Q: What surface of the target does this binder cover?

A: The target is a bacterial methyltransferase type 11 domain-containing protein. The 69-residue minibinder covers a surface made mostly of loops, including the stretch near the target's C-terminus. All structures and binding effects discussed here are computed rather than measured.

Q: The target sequence is: MFFIYIGLCIAFYFWFSHYLSYNVLKKMIIRRNKWDLNICCGKTDGGGVNVDIIQHADLPNFRIVDNIYKLPFENKQFDRVLCSHTIEHVDDPQRFLNEMMRVGTDVTVILPPIWDVTAAFNIFEHRWLFLTIKKEYHNQLPKCIKLPGAEYVQRRWGQVKKA

The starting binder is: QPFSRRQLRFYRRAFFLFLFLDFFFSDDDSGAGYQRQFIVEDPDGNEVVFIREIERGRIRYYIIIRPRR

Here is the predicted structure of the unmutated complex.
């Protein structure tokens, strides 16, 4: 009984911290602004131009981009750029940030902090663990390390087609 | 070829595990990825690939079974 109770508490923490991170805090950050460009938008309308490598939902002003490291936009074409829960998946986070900063003046990156354990340690989809308790960064990234074995695991048991 | 009862039990359990991992580790709001796979070997040595992909805004699940050599 005692060990079952502890297991349920741990499962609730994993669920609640992930819900708080992805359904509450992420949405609060996104709702603060209208975003001139929303990169790797998924199902979320940023209010301006929405881009992704595939179409996840029927969004206004949607455009497919082929290469996240060479966006089809001019230098500083946009003021406010959003990139939500994408940077942890990509091969080269700093190179991707540099390209986003080329096309935008203020790049907001939303990423999973370490207390969102389900997301931060998700070796099935993520390549990077960001060593931070904050979800939001502007024109910068926190320190990160590669998740050990994530690329190997993902080839067999994870995300295989991505940005 | 028809599947044995042993193979069908294995596939059901493996698919349930795949769905479990998908439920806990999938980022539904992320645009970062669009295909995940889960490769296992069944009791008879066949390679079994479970696939979840996003196609035109829809999630699709399917299985590929590759006979052993």
């Amino acid at each position: 009984m005692f060990f079952i109770y502890i297991g349920l508490c741990i499962a609730f923490y994993f669920w609640f911290s992930h819900y708080l991170s992805y359904n509450v805090l992420k949405k609060m950050i996104i709702r603060r602004n209208k975003w001139d460009l929303n990169i790797c938008c998924g199902k979320t309308d940023g209010g301006g131009v929405n881009v992704d490598i595939i179409q996840h939902a029927d969004l206004p002003n949607f455009r497919i981009v082929d290469n996240i490291y060479k966006l089809p936009f001019e230098n500083k074409q946009f003021d406010r750029v959003l990139c939500s829960h994408t940077i942890e998946h990509v091969d080269d986070p700093q190179r991707f940030l540099n390209e986003m900063m080329r096309v935008g003046t203020d790049v907001t990156v939303i990423l999973p902090p370490i207390w969102d354990v389900t997301a931060a340690f998700n070796i099935f989809e993520h390549r990077w663990l960001f060593l931070t308790i904050k979800k939001e960064y502007h024109n910068q990234l926190p320190k990160c390390i590669k998740l050990p074995g994530a690329e190997y695991v993902q080839r067999r048991w994870g995300q295989v087609k991505k940005a | 070829q028809p599947f044995s009862r042993r193979q069908l039990r294995f596939y059901r359990r493996a698919f349930f595990l795949f769905l479990f991992l998908d439920f806990f580790f999938s980022d539904d709001d992320s645009g970062a990825g669009y295909q995940r796979q889960f490769i296992v070997e069944d009791p008879d040595g066949n390679e079994v690939v479970f696939i979840r992909e996003i196609e035109r805004g829809r999630i699709r699940y399917y299985i590929i079974i590759r006979p052993r050599r």

In a binder loop, Gly31 only grazes the target, while Ala32 rests on target Thr86 and His89 and shares a backbone hydrogen bond with Ala163. Assume Gly31His/Ala32Leu is introduced. Is binding predicted to drop?

A: No, it's predicted to stay level. His31 meets target His56 and Gln159, and Leu32 reaches a patch including Ile53 and Val90. Hydrogen bonds from binder positions 30, 32 and 35 disappear, perhaps offsetting the added packing. The starting design remains the current lead, which only an improved mutant replaces.

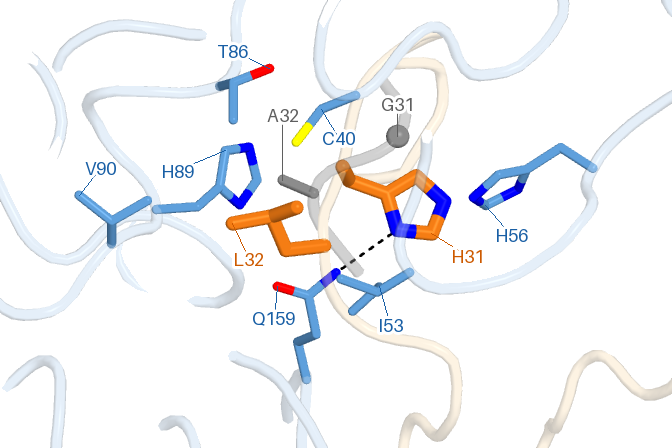
Gly31His/Ala32Leu is shown near target Ile53, His56, Thr86 and Val90, with old side chains gray, new ones orange and target residues blue. The close-ups each come from a single predicted structure, whose polar contacts are dashed; the text follows the consensus of the predictions, so the two can differ.

Q: Loop residue Asp28 brushes target Lys43. If Asp28Ile is adopted, is it worth keeping?

A: Not especially; predicted binding barely changes. Ile28 also only skims Lys43, so the lost charge probably contributes little in this pose.

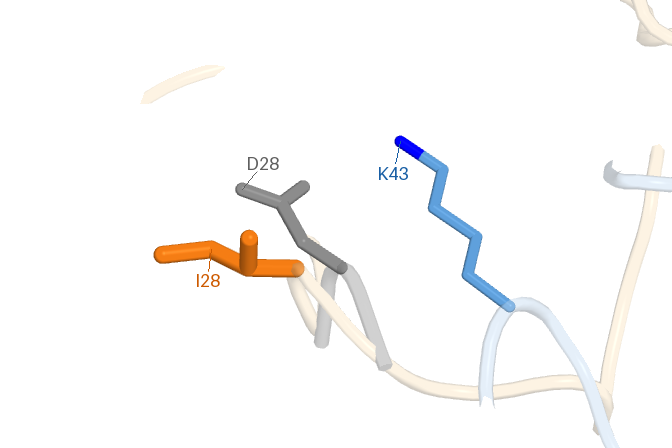
Asp28Ile is shown beside target Lys43.

Q: On the binder's first strand, Arg36 forms a salt bridge with target Glu125, and Ile39 bonds through its backbone to Arg156 and Trp157. Does Arg36Gln/Ile39Asp improve binding, or is it a liability?

A: Neither; it's predicted to be neutral. Gln36 hydrogen-bonds to Glu125, while Asp39 trades the backbone bond to Arg156 for a salt bridge. The polar gains and losses may balance.

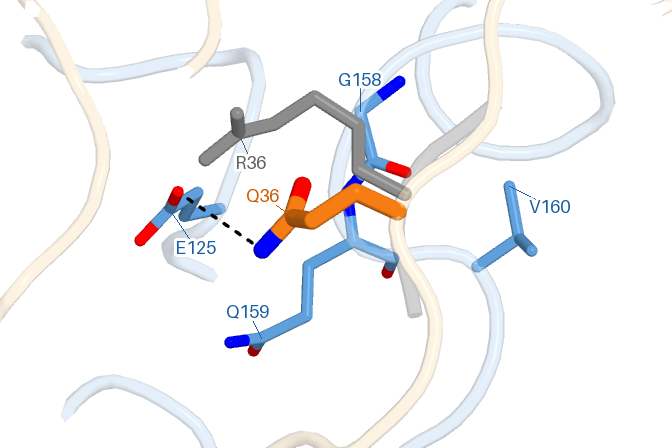
Arg36Gln is shown with target Glu125, Gly158 and Gln159.

Q: Gln37, on that strand, bonds to the target backbone at Arg155 and Gly158. Binder Ile54, on the second strand, touches the target's own Ile54. With Gln37Asn/Ile54Val, is binding expected to fall?

A: No, it's expected to hold. The shorter Asn37 loses Arg155 but keeps Gly158, and Val54 shifts to target His56. A new backbone bond between binder Gly31 and target Cys40 may compensate.

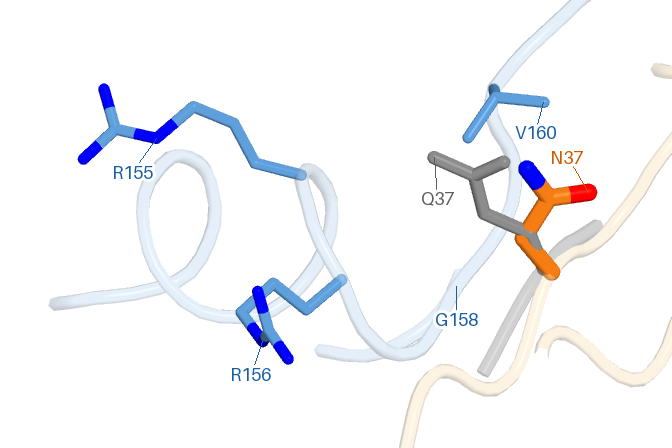
Gln37Asn is shown with target Arg155, Gly158 and Val160.

Q: Asp28Glu/Arg36Leu alters both the glancing contact with target Lys43 and the salt bridge to target Glu125. Is it worth adopting?

A: Not particularly; computed binding is about the same. The longer Glu28 forms a salt bridge with Lys43, and binder Glu47 gains one with target Arg156. These may make up for the bridge that leucine cannot form.

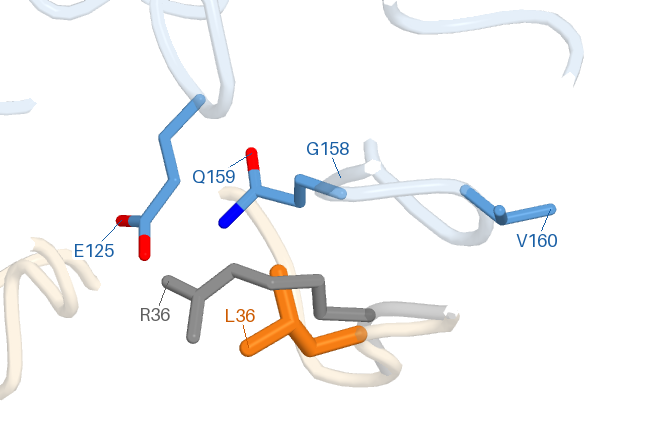
Arg36Leu is shown near target Glu125 and Gly158.

Q: Loop residue Ser26 hardly reaches target Glu125, and Glu47, on the second strand, has no stable partner in the current lead. Does Ser26Ala/Glu47Leu help or hurt?

A: Neither, by prediction. Ala26 stays marginal and Leu47 finds no lasting contact, which fits minor roles for both. Binder Asp27 loses its backbone bond to Glu125 at no evident cost.

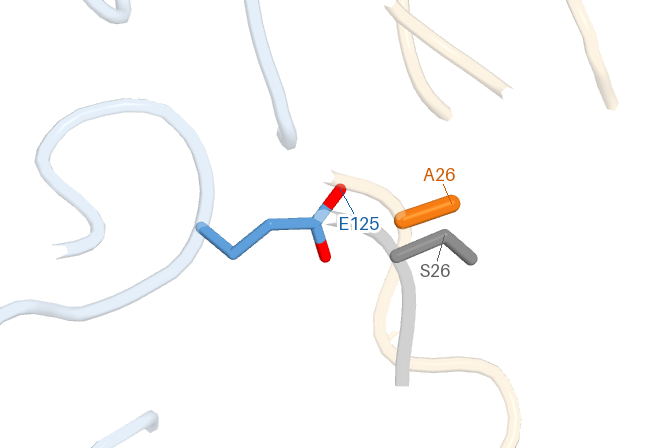
Ser26Ala is shown beside target Glu125.

Q: Leu21, in the binder's first helix, leans on target Phe124. Assume Leu21Phe is introduced. Does predicted binding drop?

A: No, it stays level. Phe21 lies against the same Phe124, so the larger ring seems to offer little beyond what leucine supplies.

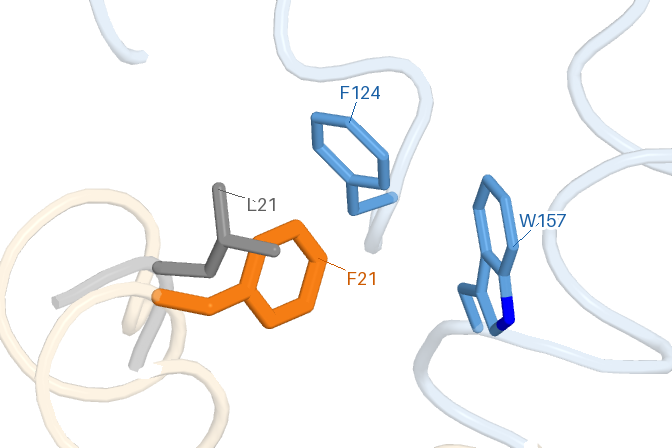
Leu21Phe is shown with target Phe124 and Trp157.

Q: Loop residue Tyr34 covers target Ile53, Ile54 and Lys161, while Ile39 lies against Arg156. Would Tyr34Gln/Ile39Lys be worth keeping?

A: No, predicted binding declines, and there is no reliable pose to read contacts from. Removing an aromatic ring from hydrophobic neighbors could hurt, as could placing lysine near arginine, but the two effects can't be separated.

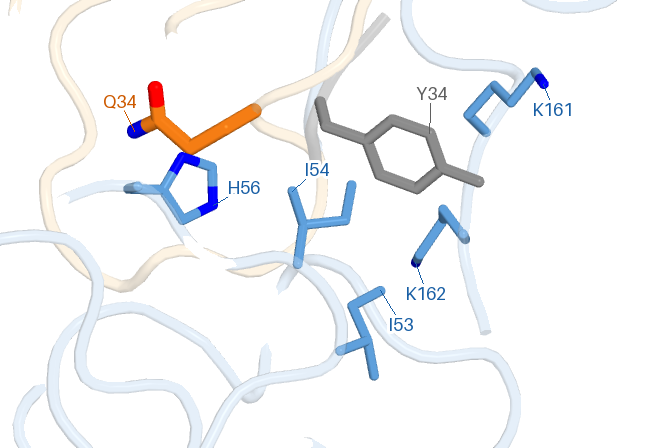
Tyr34Gln is shown with target Ile53, Ile54 and Lys161.

Q: On the first strand, Gln35 pairs with the target backbone at Val160 and Lys161, as Ile39 does at Arg156. Is Gln35Met/Ile39Trp an improvement or a liability?

A: It's modelled as neutral. Both new residues retain the old contacts, suggesting that these positions work largely through backbone pairing, which quite different side chains can support.

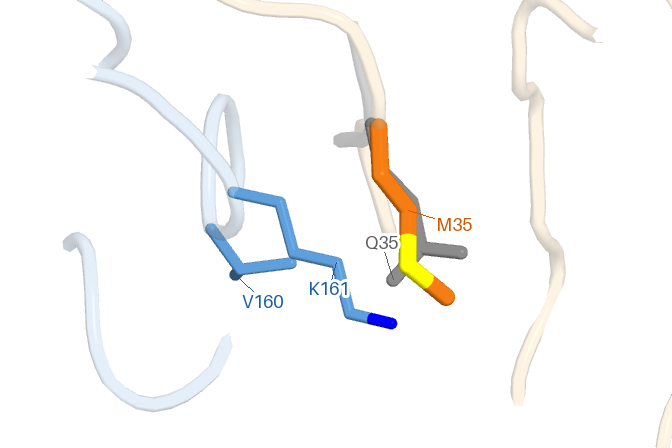
Gln35Met is shown with target Val160 and Lys161.

Q: Back in the loop, Ala32 touches target Thr86 and His89 and bonds to Ala163. Suppose Ala32Phe is made alone. Is binding predicted to drop?

A: No, it's predicted to rise sharply, and this mutant becomes the current lead. Phe32 nestles among target Ile53, Thr86, His89, Val90, Lys161 and Ala163. The ring probably fills a partly hydrophobic pocket well enough to outweigh several lost hydrogen bonds. Leucine reaches the same area without a gain, so shape may matter, though the accompanying Gly31His clouds that comparison.

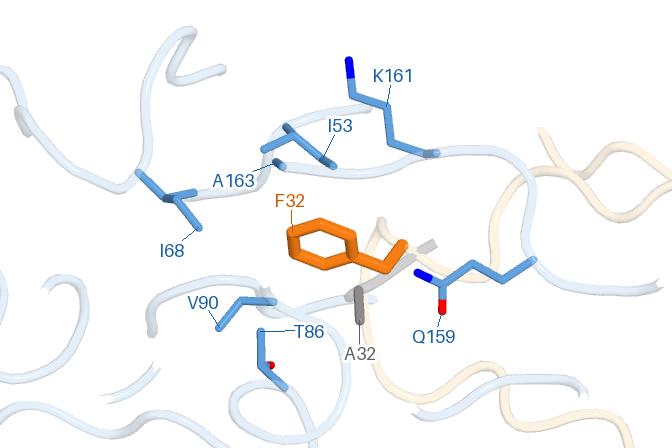
Ala32Phe is shown among target Ile53, Ile68, Thr86, Val90 and Lys161.

Q: Ser26 still grazes target Glu125, and binder Ile54 now rests on target His56. If Ser26Glu/Ile54Leu is adopted, does it earn its place?

A: Not really; predicted binding hardly moves. Leu54 keeps His56, and Glu26 hydrogen-bonds to target His18 and touches Tyr22. However, binder Phe25 loses its bond to target Asn122 and binder Asp27 its packing against Tyr22, so the loop may simply be trading contacts.

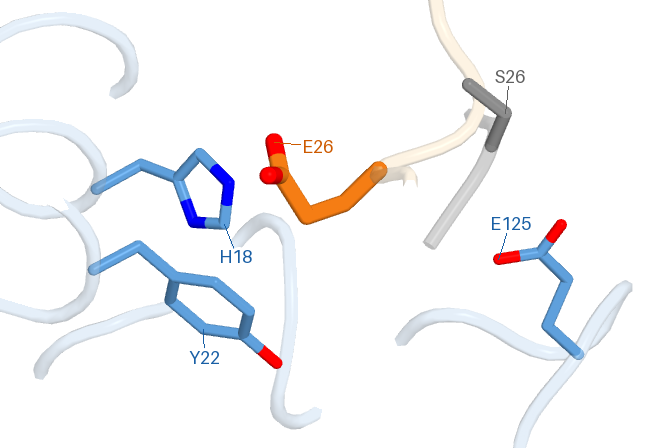
Ser26Glu is shown with target His18, Tyr22 and Glu125.

Q: Loop residue Ser30 touches target Cys40 and bonds through its backbone to His56, while Phe32 occupies its pocket. Does Ser30Leu/Phe32Tyr improve binding, or is it a liability?

A: It's a predicted liability. Leu30 loses Cys40, and binder Gly31 loses a backbone bond to target Asp52. Tyr32 stays in the pocket and bonds to Ala163 but gives up Lys161. Burying a hydroxyl may be costly, or leucine may distort the loop; neither substitution can be blamed alone.

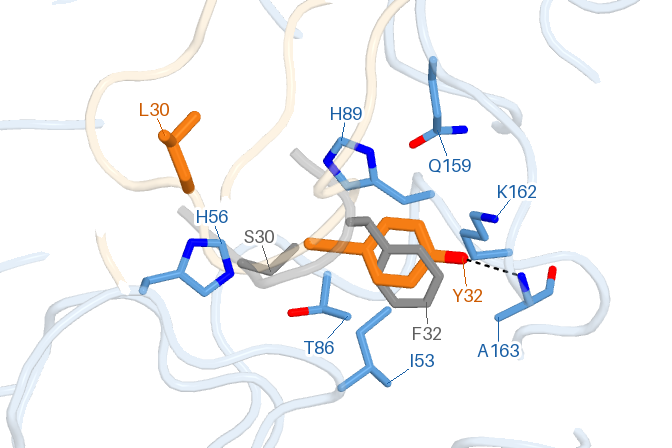
Ser30Leu/Phe32Tyr is shown with target Ile53, His56, His89 and Ala163.

Q: Asp29, in the loop, forms a salt bridge with target Lys26 and touches His85. Strand residue Gln37 contacts target Gly158 and Val160. Assume Asp29Ala/Gln37Phe is introduced. Is binding expected to weaken?

A: Yes, it's predicted to drop. Phe37 spreads along the target from Arg155 to Val160, but Ala29 loses the salt bridge. Binder Ile39 also loses its bond to target Trp157, and binder Glu47 its bridge to Arg156. The broader packing apparently fails to repay those polar losses.

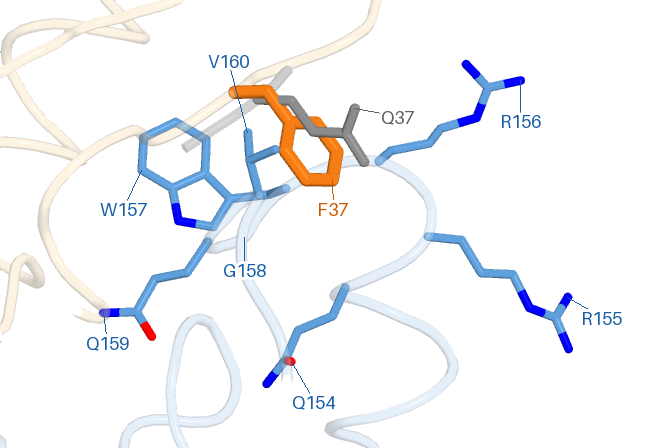
Gln37Phe is shown along target Gln154 through Val160.

Q: In the current lead, helix residue Leu21 has no steady contact. Loop residue Asp27 hydrogen-bonds to target Tyr22 and sits near Glu88. Would Leu21Val/Asp27Ile be worth keeping?

A: Yes, predicted binding improves, making this the current lead. Val21 meets target Phe124 and Trp157. Ile27 lies against target His18, Tyr22 and Ala119 and bonds through its backbone to Glu125, while binder Asp28 takes over the hydrogen bond to Tyr22. Added hydrophobic contact and less repulsion between position 27 and Glu88 are plausible reasons, though the credit belongs to the pair.

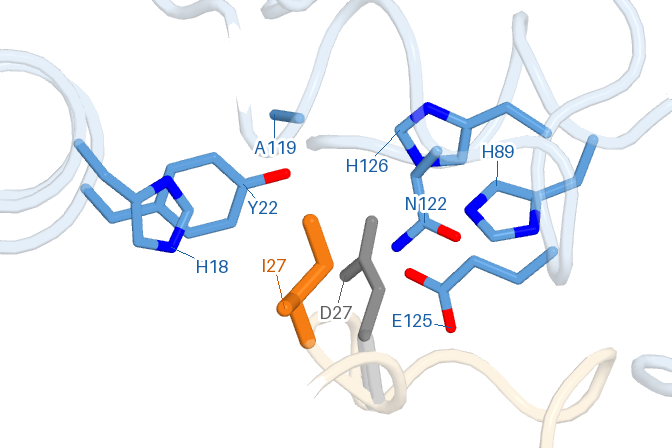
Asp27Ile is shown with target His18, Tyr22, Ala119 and Glu125.

Q: Leu19, in the first helix, has no consistent target partner, and Phe38, on the first strand, touches target Trp157. Does Leu19Gln/Phe38Met help or hurt?

A: It's predicted to help, and both substitutions join the current lead. Met38 keeps Trp157, and Gln19 stays off the interface. Binder Ser30 and Arg36 gain packing against target Cys40 and Gln159, respectively, while Arg36 loses a bond to target Phe124. These small shifts don't clearly explain the gain.

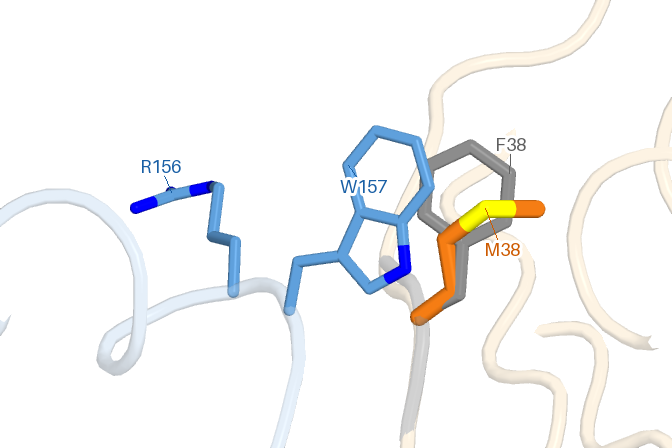
Phe38Met is shown with target Arg156 and Trp157.

Q: Phe25, in the first helix, lies against target Asn122 and Phe124, with a backbone bond to Asn122. Assume Phe25His is introduced. Is binding predicted to drop?

A: Yes, steeply, so the current lead stands. The mutant has no dependable pose. The likely inference is that smaller, more polar histidine cannot replace the phenyl ring's hydrophobic packing against Phe124.

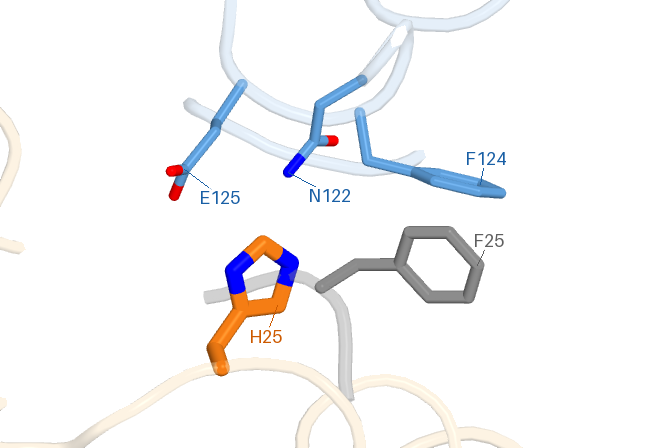
Phe25His is laid onto the earlier design's pose beside target Asn122, Phe124 and Glu125.

Q: Which design comes out best overall?

A: The one carrying Leu19Gln/Leu21Val/Asp27Ile/Ala32Phe/Phe38Met. It is predicted to bind far better than the start, with a confidently modelled interface. Its sequence is: QPFSRRQLRFYRRAFFLFQFVDFFFSIDDSGFGYQRQMIVEDPDGNEVVFIREIERGRIRYYIIIRPRR

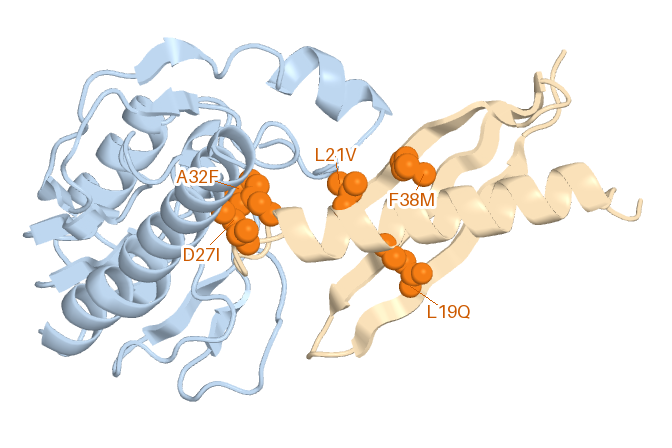
The whole final complex is shown with the target pale blue, the binder pale orange and side chains that differ from the start as orange spheres.

Q: What does this target want from a binder?

A: The predictions most clearly favor phenylalanine at two binder positions: 32, in the pocket around target Ile53, Thr86 and Val90, and 25, against target Phe124. They also favor hydrophobic Val21 and Ile27 together, facing target Trp157 and Tyr22 respectively, and the pairing of Gln19 with Met38. Binder residues 35 to 39 run along target Arg156 to Val160 with backbone hydrogen bonds, and they tolerate several different side chains.

The predictions argue against histidine at 25 and, as pairs, Tyr34Gln/Ile39Lys, Ser30Leu/Phe32Tyr and Asp29Ala/Gln37Phe. The cautious reading is to keep an acid at 29, a small residue at 30 and an aromatic at 34, and to avoid a hydroxyl on the ring at 32, a bulky ring at 37 or a positive charge at 39.